How does an antibody grip a surface that offers as much backbone as side chain? This site, on a DUF951 domain-containing protein from Chloroflexota, combines loops rich in glycine, cysteine and proline with strands bearing aliphatic and hydroxyl groups, and several arginines add positive charge. A binder has to fit these shapes while compensating for the water it strips from polar atoms.

The target sequence: MSQESTPQEPSVQPGDLVTLRKPHPCGSRQWVVSRIGADIGLTCTGCGRTVLLPRHEFRGKVQHITRRPEG

The starting antibody Fv: VH: EVKLQESGPGLVAPSQSLSITCTVSGFSLDDFLVNWVRQPPGKGLEWLGMIVGDIFQSYNSALKSRLSISKDNSKSQVFLKMNSLQTDDTARYYCARLSYGDEEGDGSYWGQGTSVTVSS VL: DIELTQSPASLAVSLGQRATISCRASKSLTSNDKDRLFWYQQKPGQPPKLLIYLASNRASGVPDRFWGSGSGTDFTLNIHPVEEEDAATYYCQHKGDNLTTFGAGTKLEIK

A model of the two together, with the target as the first chain:
């Protein structure tokens, strides 16, 4: 069970595009949110590598979130 | 070794739908992106699209309304569906793993392509 | 979307001479200090083969008579000396974060 946050907490959904502050070793900074859970699953749009980030690390690394255009 | 192989219908009537399967081996679809590319006879390469993270599809903007890409990681397969085919959709259709960045360097792998003719 | 304009559409070059093929992008292809521009060779009846990645790096097994140069929006593939086996169509390609574009191709003939 995750900690409850305020009703206004920022969130991501599967399919959202996120830009991280530092590039992946392949050189891309853009990722797709591939799953949501205790961790955030991200798949690199450049190379396709998937990583899991704890939510606190995700929040520290995210620069920009673009909502999926067709949800 | 890395291999990609397309399988499609060959001949399709106008206004019908095209379905092509790309079967991959030598790599996991969890680790690499597979792109769809077509080439009309005597013409250039045209990127069609890809799927990222099982849920995010990116498509050639001119063709987006007619394309649907999906995959099944457990079968090592990527699927292309294209609706409302016309004769100018006649082409060789490829699936490919394209190079992007430093770690992937010179890695570019293509299937042999499958020929699709749209005709009565 | 990014457009790639290749020139010339075709050229004929004598054995041993230099072939120069241009690719011009509608927007800068530089991302995180890398130019994300790729060159492919395609011979009839074959899938494309990668020659150059990230603007200037030769792919494995590609002879050093092929080299890429340029940055930002203007890129060049050079072949010198041209050999018989170089008769092919050459494509530039860009991969952005979630879109990919190919140039229209340049056909090289040996005269």
């Amino acid at each position: 069970m995750s900690q409850e946050s305020t009703p206004q907490e920022p969130s991501v959904q599967p399919g959202d595009l996120v830009t991280l502050r530092k590039p992946h070793p392949c050189g891309s900074r853009q990722w797709v949110v591939s799953r949501i859970g205790a961790d955030i699953g991200l798949t690199c749009t450049g190379c396709g590598r998937t990583v899991l980030l704890p939510r606190h690390e995700f929040r520290g690394k995210v620069q920009h979130i673009t909502r999926r255009p067709e949800g | 070794e890395v291999k990609l192989q397309e399988s499609g219908p060959g001949l399709v009537a106008p206004s019908q739908s095209l379905s092509i399967t790309c079967t991959v081996s030598g790599f996991s679809l969890d680790d690499f992106l597979v792109n769809w590319v077509r080439q009309p006879p005597g013409k250039g390469l045209e990127w069609l699209g890809m799927i990222v993270g099982d849920i995010f599809q990116s498509y050639n903007s001119a063709l987006k309304s007619r394309l649907s890409i999906s995959k099944d990681n457990s079968k090592s397969q990527v699927f292309l569906k294209m609706n409302s085919l016309q004769t100018d959709d006649t082409a060789r259709y490829y699936c490919a793993r394209l190079s992007y960045g430093d770690e992937e360097g010179d890695g570019s792998y293509w299937g042999q392509g499958t020929s699709v003719t749209v005709s009565s | 979307d990014i457009e790639l304009t290749q020139s010339p559409a075709s050229l004929a070059v004598s054995l041993g001479q230099r072939a120069t093929i241009s690719c011009r992008a509608s927007k800068s292809l530089t991302s995180n200090d890398k130019d994300r521009l790729f060159w492919y060779q395609q011979k009839p009846g074959q899938p494309p083969k990668l020659l150059i990645y990230l603007a200037s790096n030769r792919a494995s097994g590609v002879p050093d008579r092929f080299w890429g140069s340029g940055s930002g929006t203007d890129f060049t593939l050079n072949i010198h000396p041209v050999e018989e086996e170089d008769a092919a169509t050459y494509y530039c390609q860009h991969k952005g974060d979630n879109l990919t574009t190919f140039g229209a191709g340049t056909k090289l003939e040996i005269k």

Heavy and light chain residues carry the prefixes H: and L:, target residues have no prefix, and numbering runs sequentially along each chain. All structures and effects on binding here are computed from a model's assessment of the interface, and none is measured. Each design is compared with the baseline, the best design up to that point.

## Design 1: Heavy positions 52, 55 and 100

H:V52Y + H:I55W + H:Y100T comes out far behind in the prediction. In the baseline, H:Val52 sits against Val32, Thr43 and Thr45, while its CDR-H2 neighbour H:Ile55 meets Pro14 and Arg68. H:Tyr100, in CDR-H3, covers Cys26, Ser28 and Gly46. The variant cannot be placed reliably on the target. Crowding in CDR-H2 and loss of the CDR-H3 ring are both possible causes, and the starting design remains the baseline.

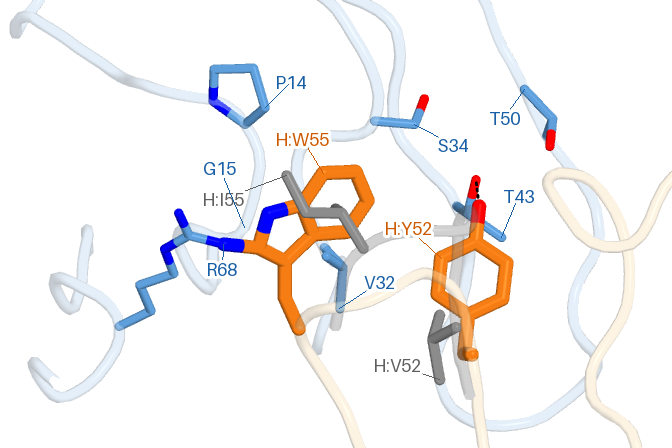
H:I55W and H:V52Y, with old side chains in gray, new ones in orange, and target residues including Pro14, Val32, Thr43 and Arg68 in blue. Only one of the repeated predictions is pictured each time, with dashes for its possible hydrogen bonds; a bond that most other predictions lack is treated as absent in the text.

## Design 2: Heavy position 52

On its own, H:V52Y is expected to give a much weaker binder. Again no dependable binding geometry emerges, so this change alone is enough to disrupt the modelled complex. The space between Val32, Thr43 and Thr45 probably fits a compact, branched valine and has no room for a phenol ring.

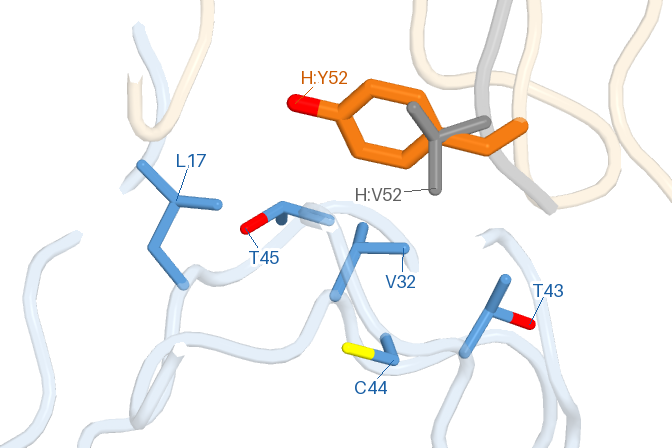
H:V52Y beside target Leu17, Val32, Thr43 and Thr45.

## Design 3: Heavy position 104

H:E104V leaves the prediction about level and is not kept. The CDR-H3 glutamate only grazes Cys47, and valine finds no lasting contact, so the position seems peripheral. A hydrogen bond appears between L:Asn98 and Gln30 without any clear benefit.

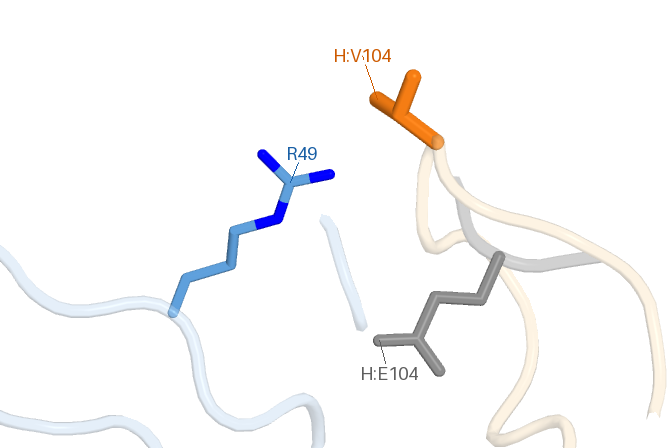
H:E104V near target Arg49, with the old binder overlaid on the new pose.

## Design 4: CDR-H3 and CDR-L1

With H:Y100R + H:G101N + L:N32G, predicted binding is about the same, and the baseline stands. H:Arg100 trades the tyrosine's packing for contact with Cys47, including a hydrogen bond to its backbone, but lies close to the like-charged Arg49. H:Asn101 bonds to the backbone of Pro25 and Cys26, where glycine made little contact, and H:Asp102 gains a salt bridge to Arg49.

Meanwhile, L:Gly32 gives up the asparagine's hydrogen bonds to Gly27 and Arg29, and L:Lys95 loses its bond to Thr45. The gains and losses plausibly cancel.

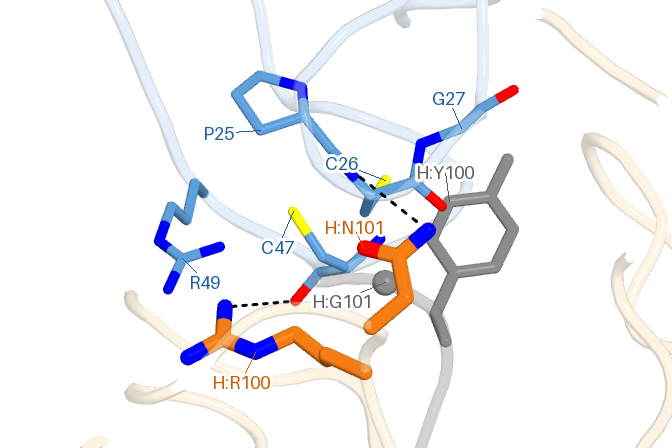
H:Y100R and H:G101N near target Pro25, Cys26, Cys47 and Arg49, with the old binder overlaid on the new pose.

## Design 5: Heavy positions 52, 100 and 103

H:V52L + H:Y100H + H:E103F is expected to be a weaker binder. It alters the valine facing Val32, the tyrosine over Cys26 and the glutamate against Pro25, and the resulting pose is too uncertain to interpret. Leucine reaches farther than valine, which fits the idea of limited room at H:52, although either CDR-H3 change could contribute.

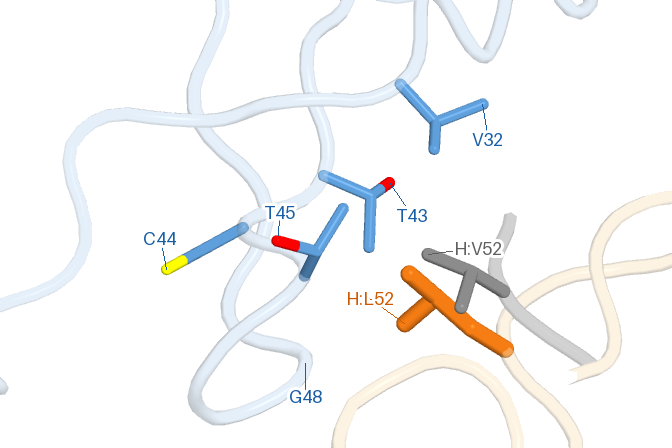
H:V52L next to target Val32, Thr43 and Thr45.

## Design 6: CDR-H2, CDR-H3 and CDR-L3

H:F56Y + H:S99I + L:N98D comes out ahead in the prediction and becomes the baseline. H:Tyr56 preserves the phenylalanine's packing against Leu17 and Val32, a nonpolar patch suited to an aromatic ring. Neither serine nor isoleucine at H:99 holds a contact, and L:Asp98 skims Gln30 and Thr45 much as asparagine did. These contacts do not explain the gain.

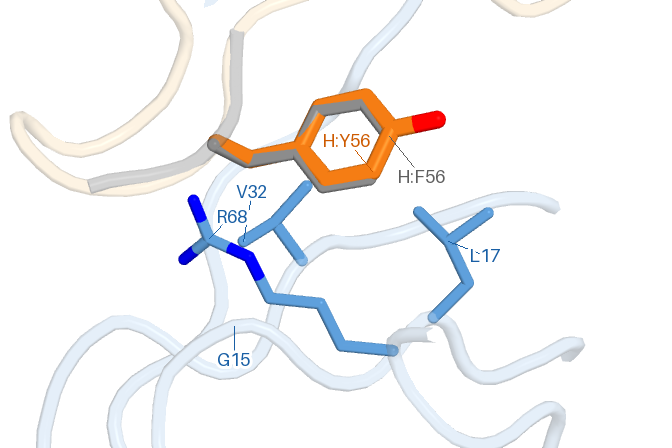
H:F56Y with target Gly15, Leu17, Val32 and Arg68.

## Design 7: Heavy positions 31, 33 and 100

The prediction puts H:D31G + H:L33I + H:Y100F behind the new baseline. In CDR-H1, H:Gly31 replaces a loosely engaged aspartate and bonds through its backbone to Thr50. H:Ile33 keeps the leucine's contacts with Thr45 and Gly48 but loses Cys47. H:Phe100 merely brushes the loops on which tyrosine rested. Looser packing may be the cost, but the whole binder also shifts, and no single change can be blamed.

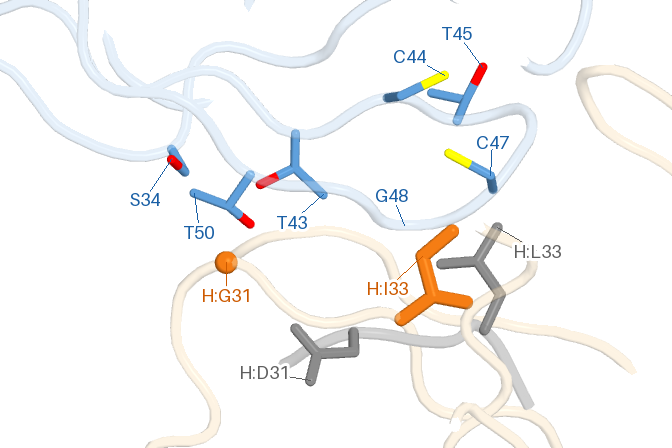
H:L33I and H:D31G near target Thr45, Cys47, Gly48 and Thr50.

## Design 8: Heavy position 98

H:L98I is expected to make a stronger binder and is carried forward. This CDR-H3 leucine has no stable target contact, and isoleucine only just reaches Cys47 and Gly48. The binder repositions, however: H:Asp31 gains hydrogen bonds to Ser34 and Thr43 and a salt bridge to Arg35, while H:Leu33 and H:Val52 give up some packing. Moving the side chain's branch closer to the backbone may act indirectly, by changing how the loops sit.

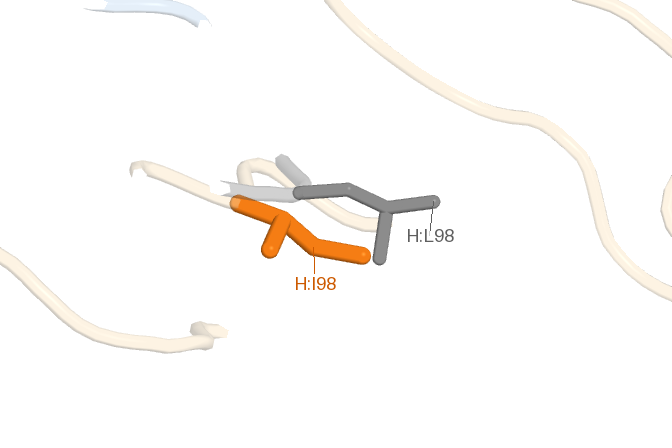
H:L98I with the old binder overlaid on the new pose and no target residue near enough to draw.

## Design 9: CDR-H2, CDR-L1 and CDR-L3

A much weaker binder is expected from H:G53M + L:R36L + L:D97Y. In the baseline, H:Gly53 lies at the edge of Ser34, L:Arg36 hydrogen bonds to the backbone of Cys26 and Gly46, and L:Asp97 bonds to Ser28, Thr45 and the Gly46 backbone. The variant has no trustworthy pose. Dismantling this polar network is a likely cause, though the bulk of methionine could also interfere.

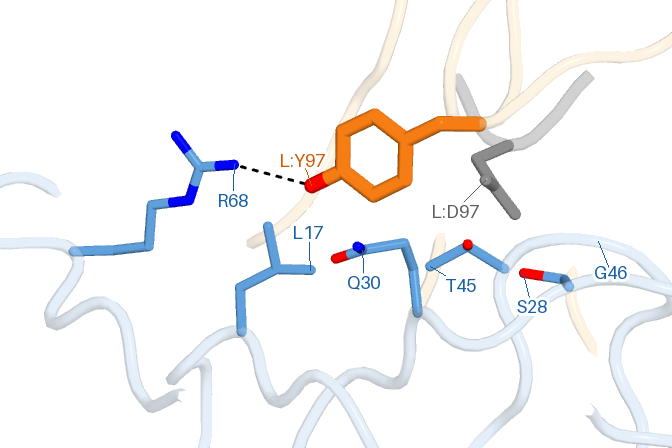
L:D97Y among target Ser28, Gln30, Thr45 and Gly46.

## Design 10: CDR-H1, CDR-H3 and CDR-L3

H:D31R + H:I99F + L:D97T falls far behind in the prediction. H:Arg31 loses the aspartate's bonds to Ser34, Arg35 and Thr43, and its reversed charge may be repelled by Arg35. H:Ile99, which by now rests against Gly48 and Arg49, becomes a phenylalanine with no consistent partner. L:Thr97 still touches Gln30 and bonds through its backbone to Thr45, but lacks the aspartate's links to Ser28 and Gly46. The pose moves too, and any of these losses could matter.

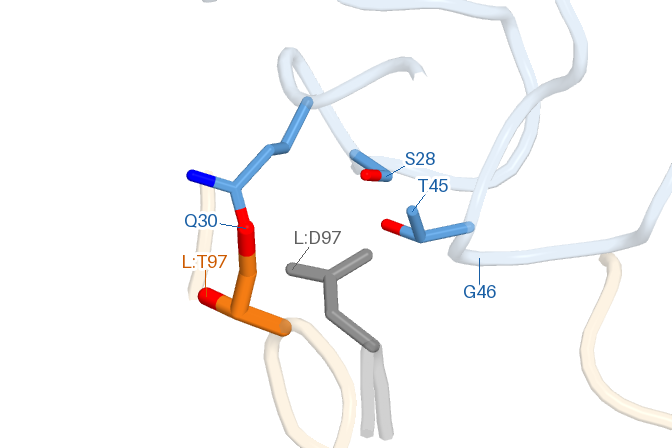
L:D97T beside target Ser28, Gln30, Thr45 and Gly46.

## Design 11: Heavy position 30

H:D30S comes out ahead in the prediction and joins the baseline. Both aspartate and serine at this CDR-H1 position make only glancing contact with Ser34. The change removes a negative charge at the rim, but the contacts offer no explanation for the improvement.

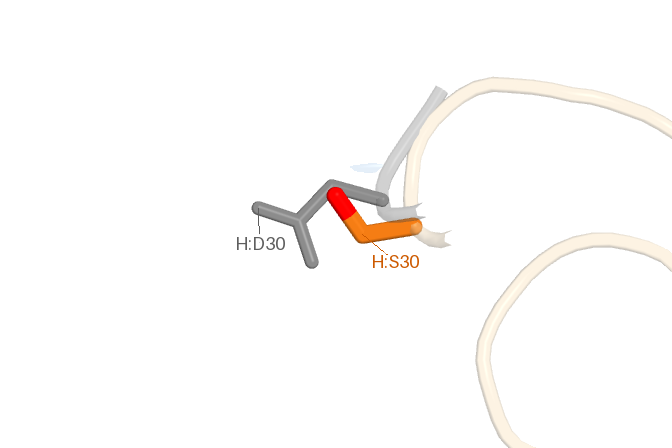
H:D30S, with no target residue close enough to show.

## Design 12: Light position 36

With L:R36L alone, the antibody is expected to be a much weaker binder. Leucine cannot donate the hydrogen bonds that arginine makes to the Cys26 and Gly46 backbone, and it drops out of regular contact. The binder shifts, and H:Asp31 loses its bonds to Arg35 and Thr43. The arginine therefore appears to help orient the whole interface, and its loss could account for much of the outcome of Design 9.

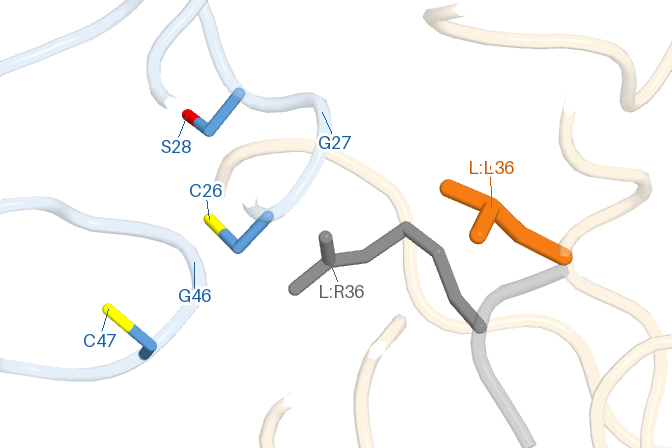
L:R36L with target Cys26, Gly27, Ser28, Gly46 and Cys47.

## Design 13: Light position 31

L:S31K is expected to bind about as well as the baseline and is not adopted. Lysine, like serine, makes little contact with Gly27 in this comparison, and its charge finds no target partner. New packing of H:Glu103 against Arg49 and L:Lys34 against Pro25 brings no evident advantage.

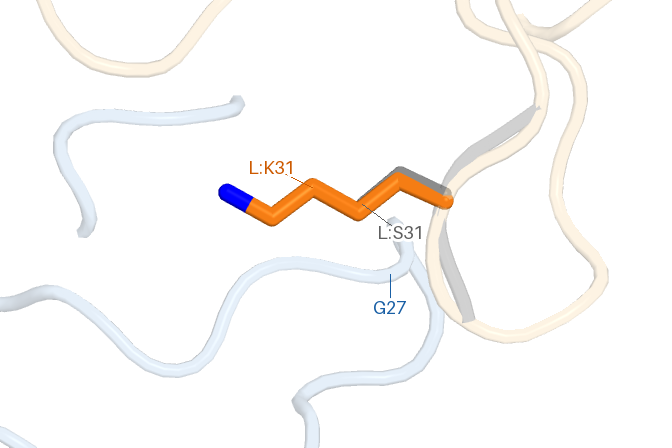
L:S31K near target Gly27.

## Design 14: Heavy positions 31, 55 and 57

H:D31G + H:I55V + H:Q57T is expected to be a stronger binder and becomes the baseline. H:Gly31 gives up the salt bridge to Arg35 but keeps the backbone hydrogen bond to Thr43. H:Val55 stays marginal, brushing Pro14 and Gly15 instead of Arg68, and H:57 remains out of steady contact.

Elsewhere, H:Leu33 regains Gly48, H:Glu103 meets Arg49 and the L:Asp97 backbone bonds to Thr45, while H:Tyr56 loses a bond to Gln30. The benefit may come from this general adjustment. H:D31G also appears in Design 7, with a different baseline and companions, so its own effect is unresolved.

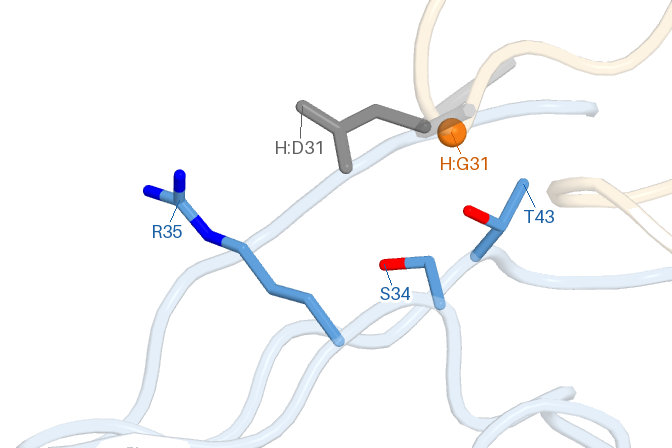
H:D31G beside target Ser34, Arg35 and Thr43.

## Design 15: Light position 36 again

L:R36N comes out behind in the prediction, so arginine stays. Asparagine hardly reaches Cys26 and does not reproduce the bonds to the Cys26 and Gly46 backbone. L:Ser31 also loses a hydrogen bond to Gly27, and L:Lys95 its packing against Gly46. Taken with the leucine result, this suggests that the position needs reach as well as hydrogen bond donors, and perhaps positive charge.

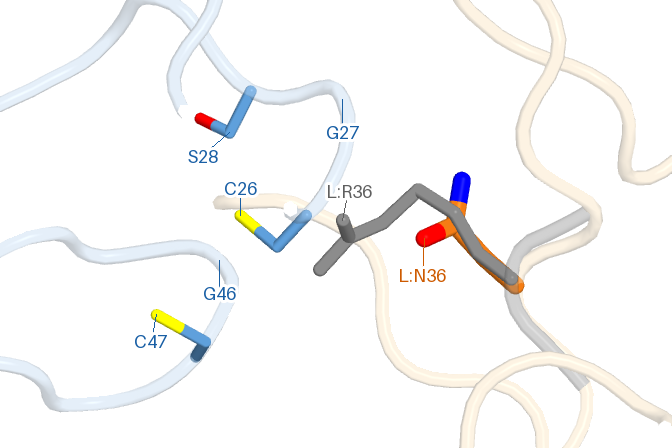
L:R36N with target Cys26, Gly27, Ser28, Gly46 and Cys47.

## What the predictions favor

Design 14 is the best overall and is expected to be a much stronger binder than the starting antibody. It carries H:D30S + H:D31G + H:I55V + H:F56Y + H:Q57T + H:L98I + H:S99I + L:N98D.

Its sequence: VH: EVKLQESGPGLVAPSQSLSITCTVSGFSLSGFLVNWVRQPPGKGLEWLGMIVGDVYTSYNSALKSRLSISKDNSKSQVFLKMNSLQTDDTARYYCARIIYGDEEGDGSYWGQGTSVTVSS VL: DIELTQSPASLAVSLGQRATISCRASKSLTSNDKDRLFWYQQKPGQPPKLLIYLASNRASGVPDRFWGSGSGTDFTLNIHPVEEEDAATYYCQHKGDDLTTFGAGTKLEIK

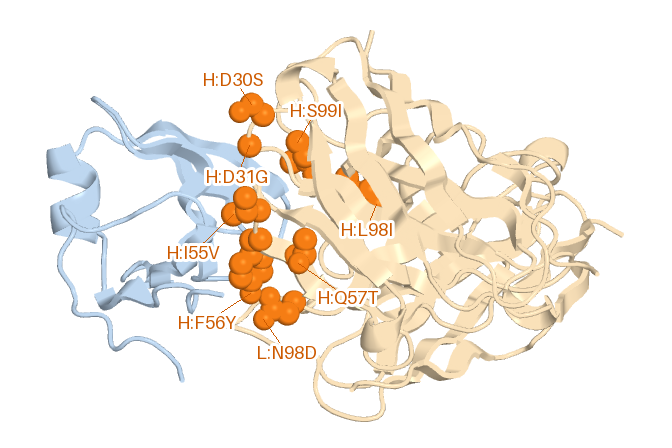
The final complex, with the target in pale blue, the binder in pale orange and side chains that differ from the start as orange spheres.

Against the target's loops, the predictions favor polar light chain residues that can reach exposed backbone. The best supported is L:Arg36, a long donor that bridges Cys26 and Gly46. L:Ser31, L:Asn32 and L:Lys95 extend the network, and L:Asp97 engages Ser28, Thr45 and Gly46, although no design changes that aspartate alone.

Against the strands, they favor closely fitted packing: a small branched H:Val52 between Val32, Thr43 and Thr45, an aromatic H:56 over Leu17 and Val32, and aliphatic H:Leu33 and H:Ile99 around Gly48. In the final model, H:Tyr100 also pairs backbone to backbone with Cys47, and acidic H:Glu103 and H:Asp106 balance Arg49. At the margins, H:Ile98 and H:Ser30 each improve predicted binding despite making little contact.

The predictions argue most clearly against a bulky ring at H:52 and a shorter, uncharged side chain at L:36. Replacing L:Asp97 or putting a positive charge at H:31 also looks unfavorable, though that evidence comes only from combined changes.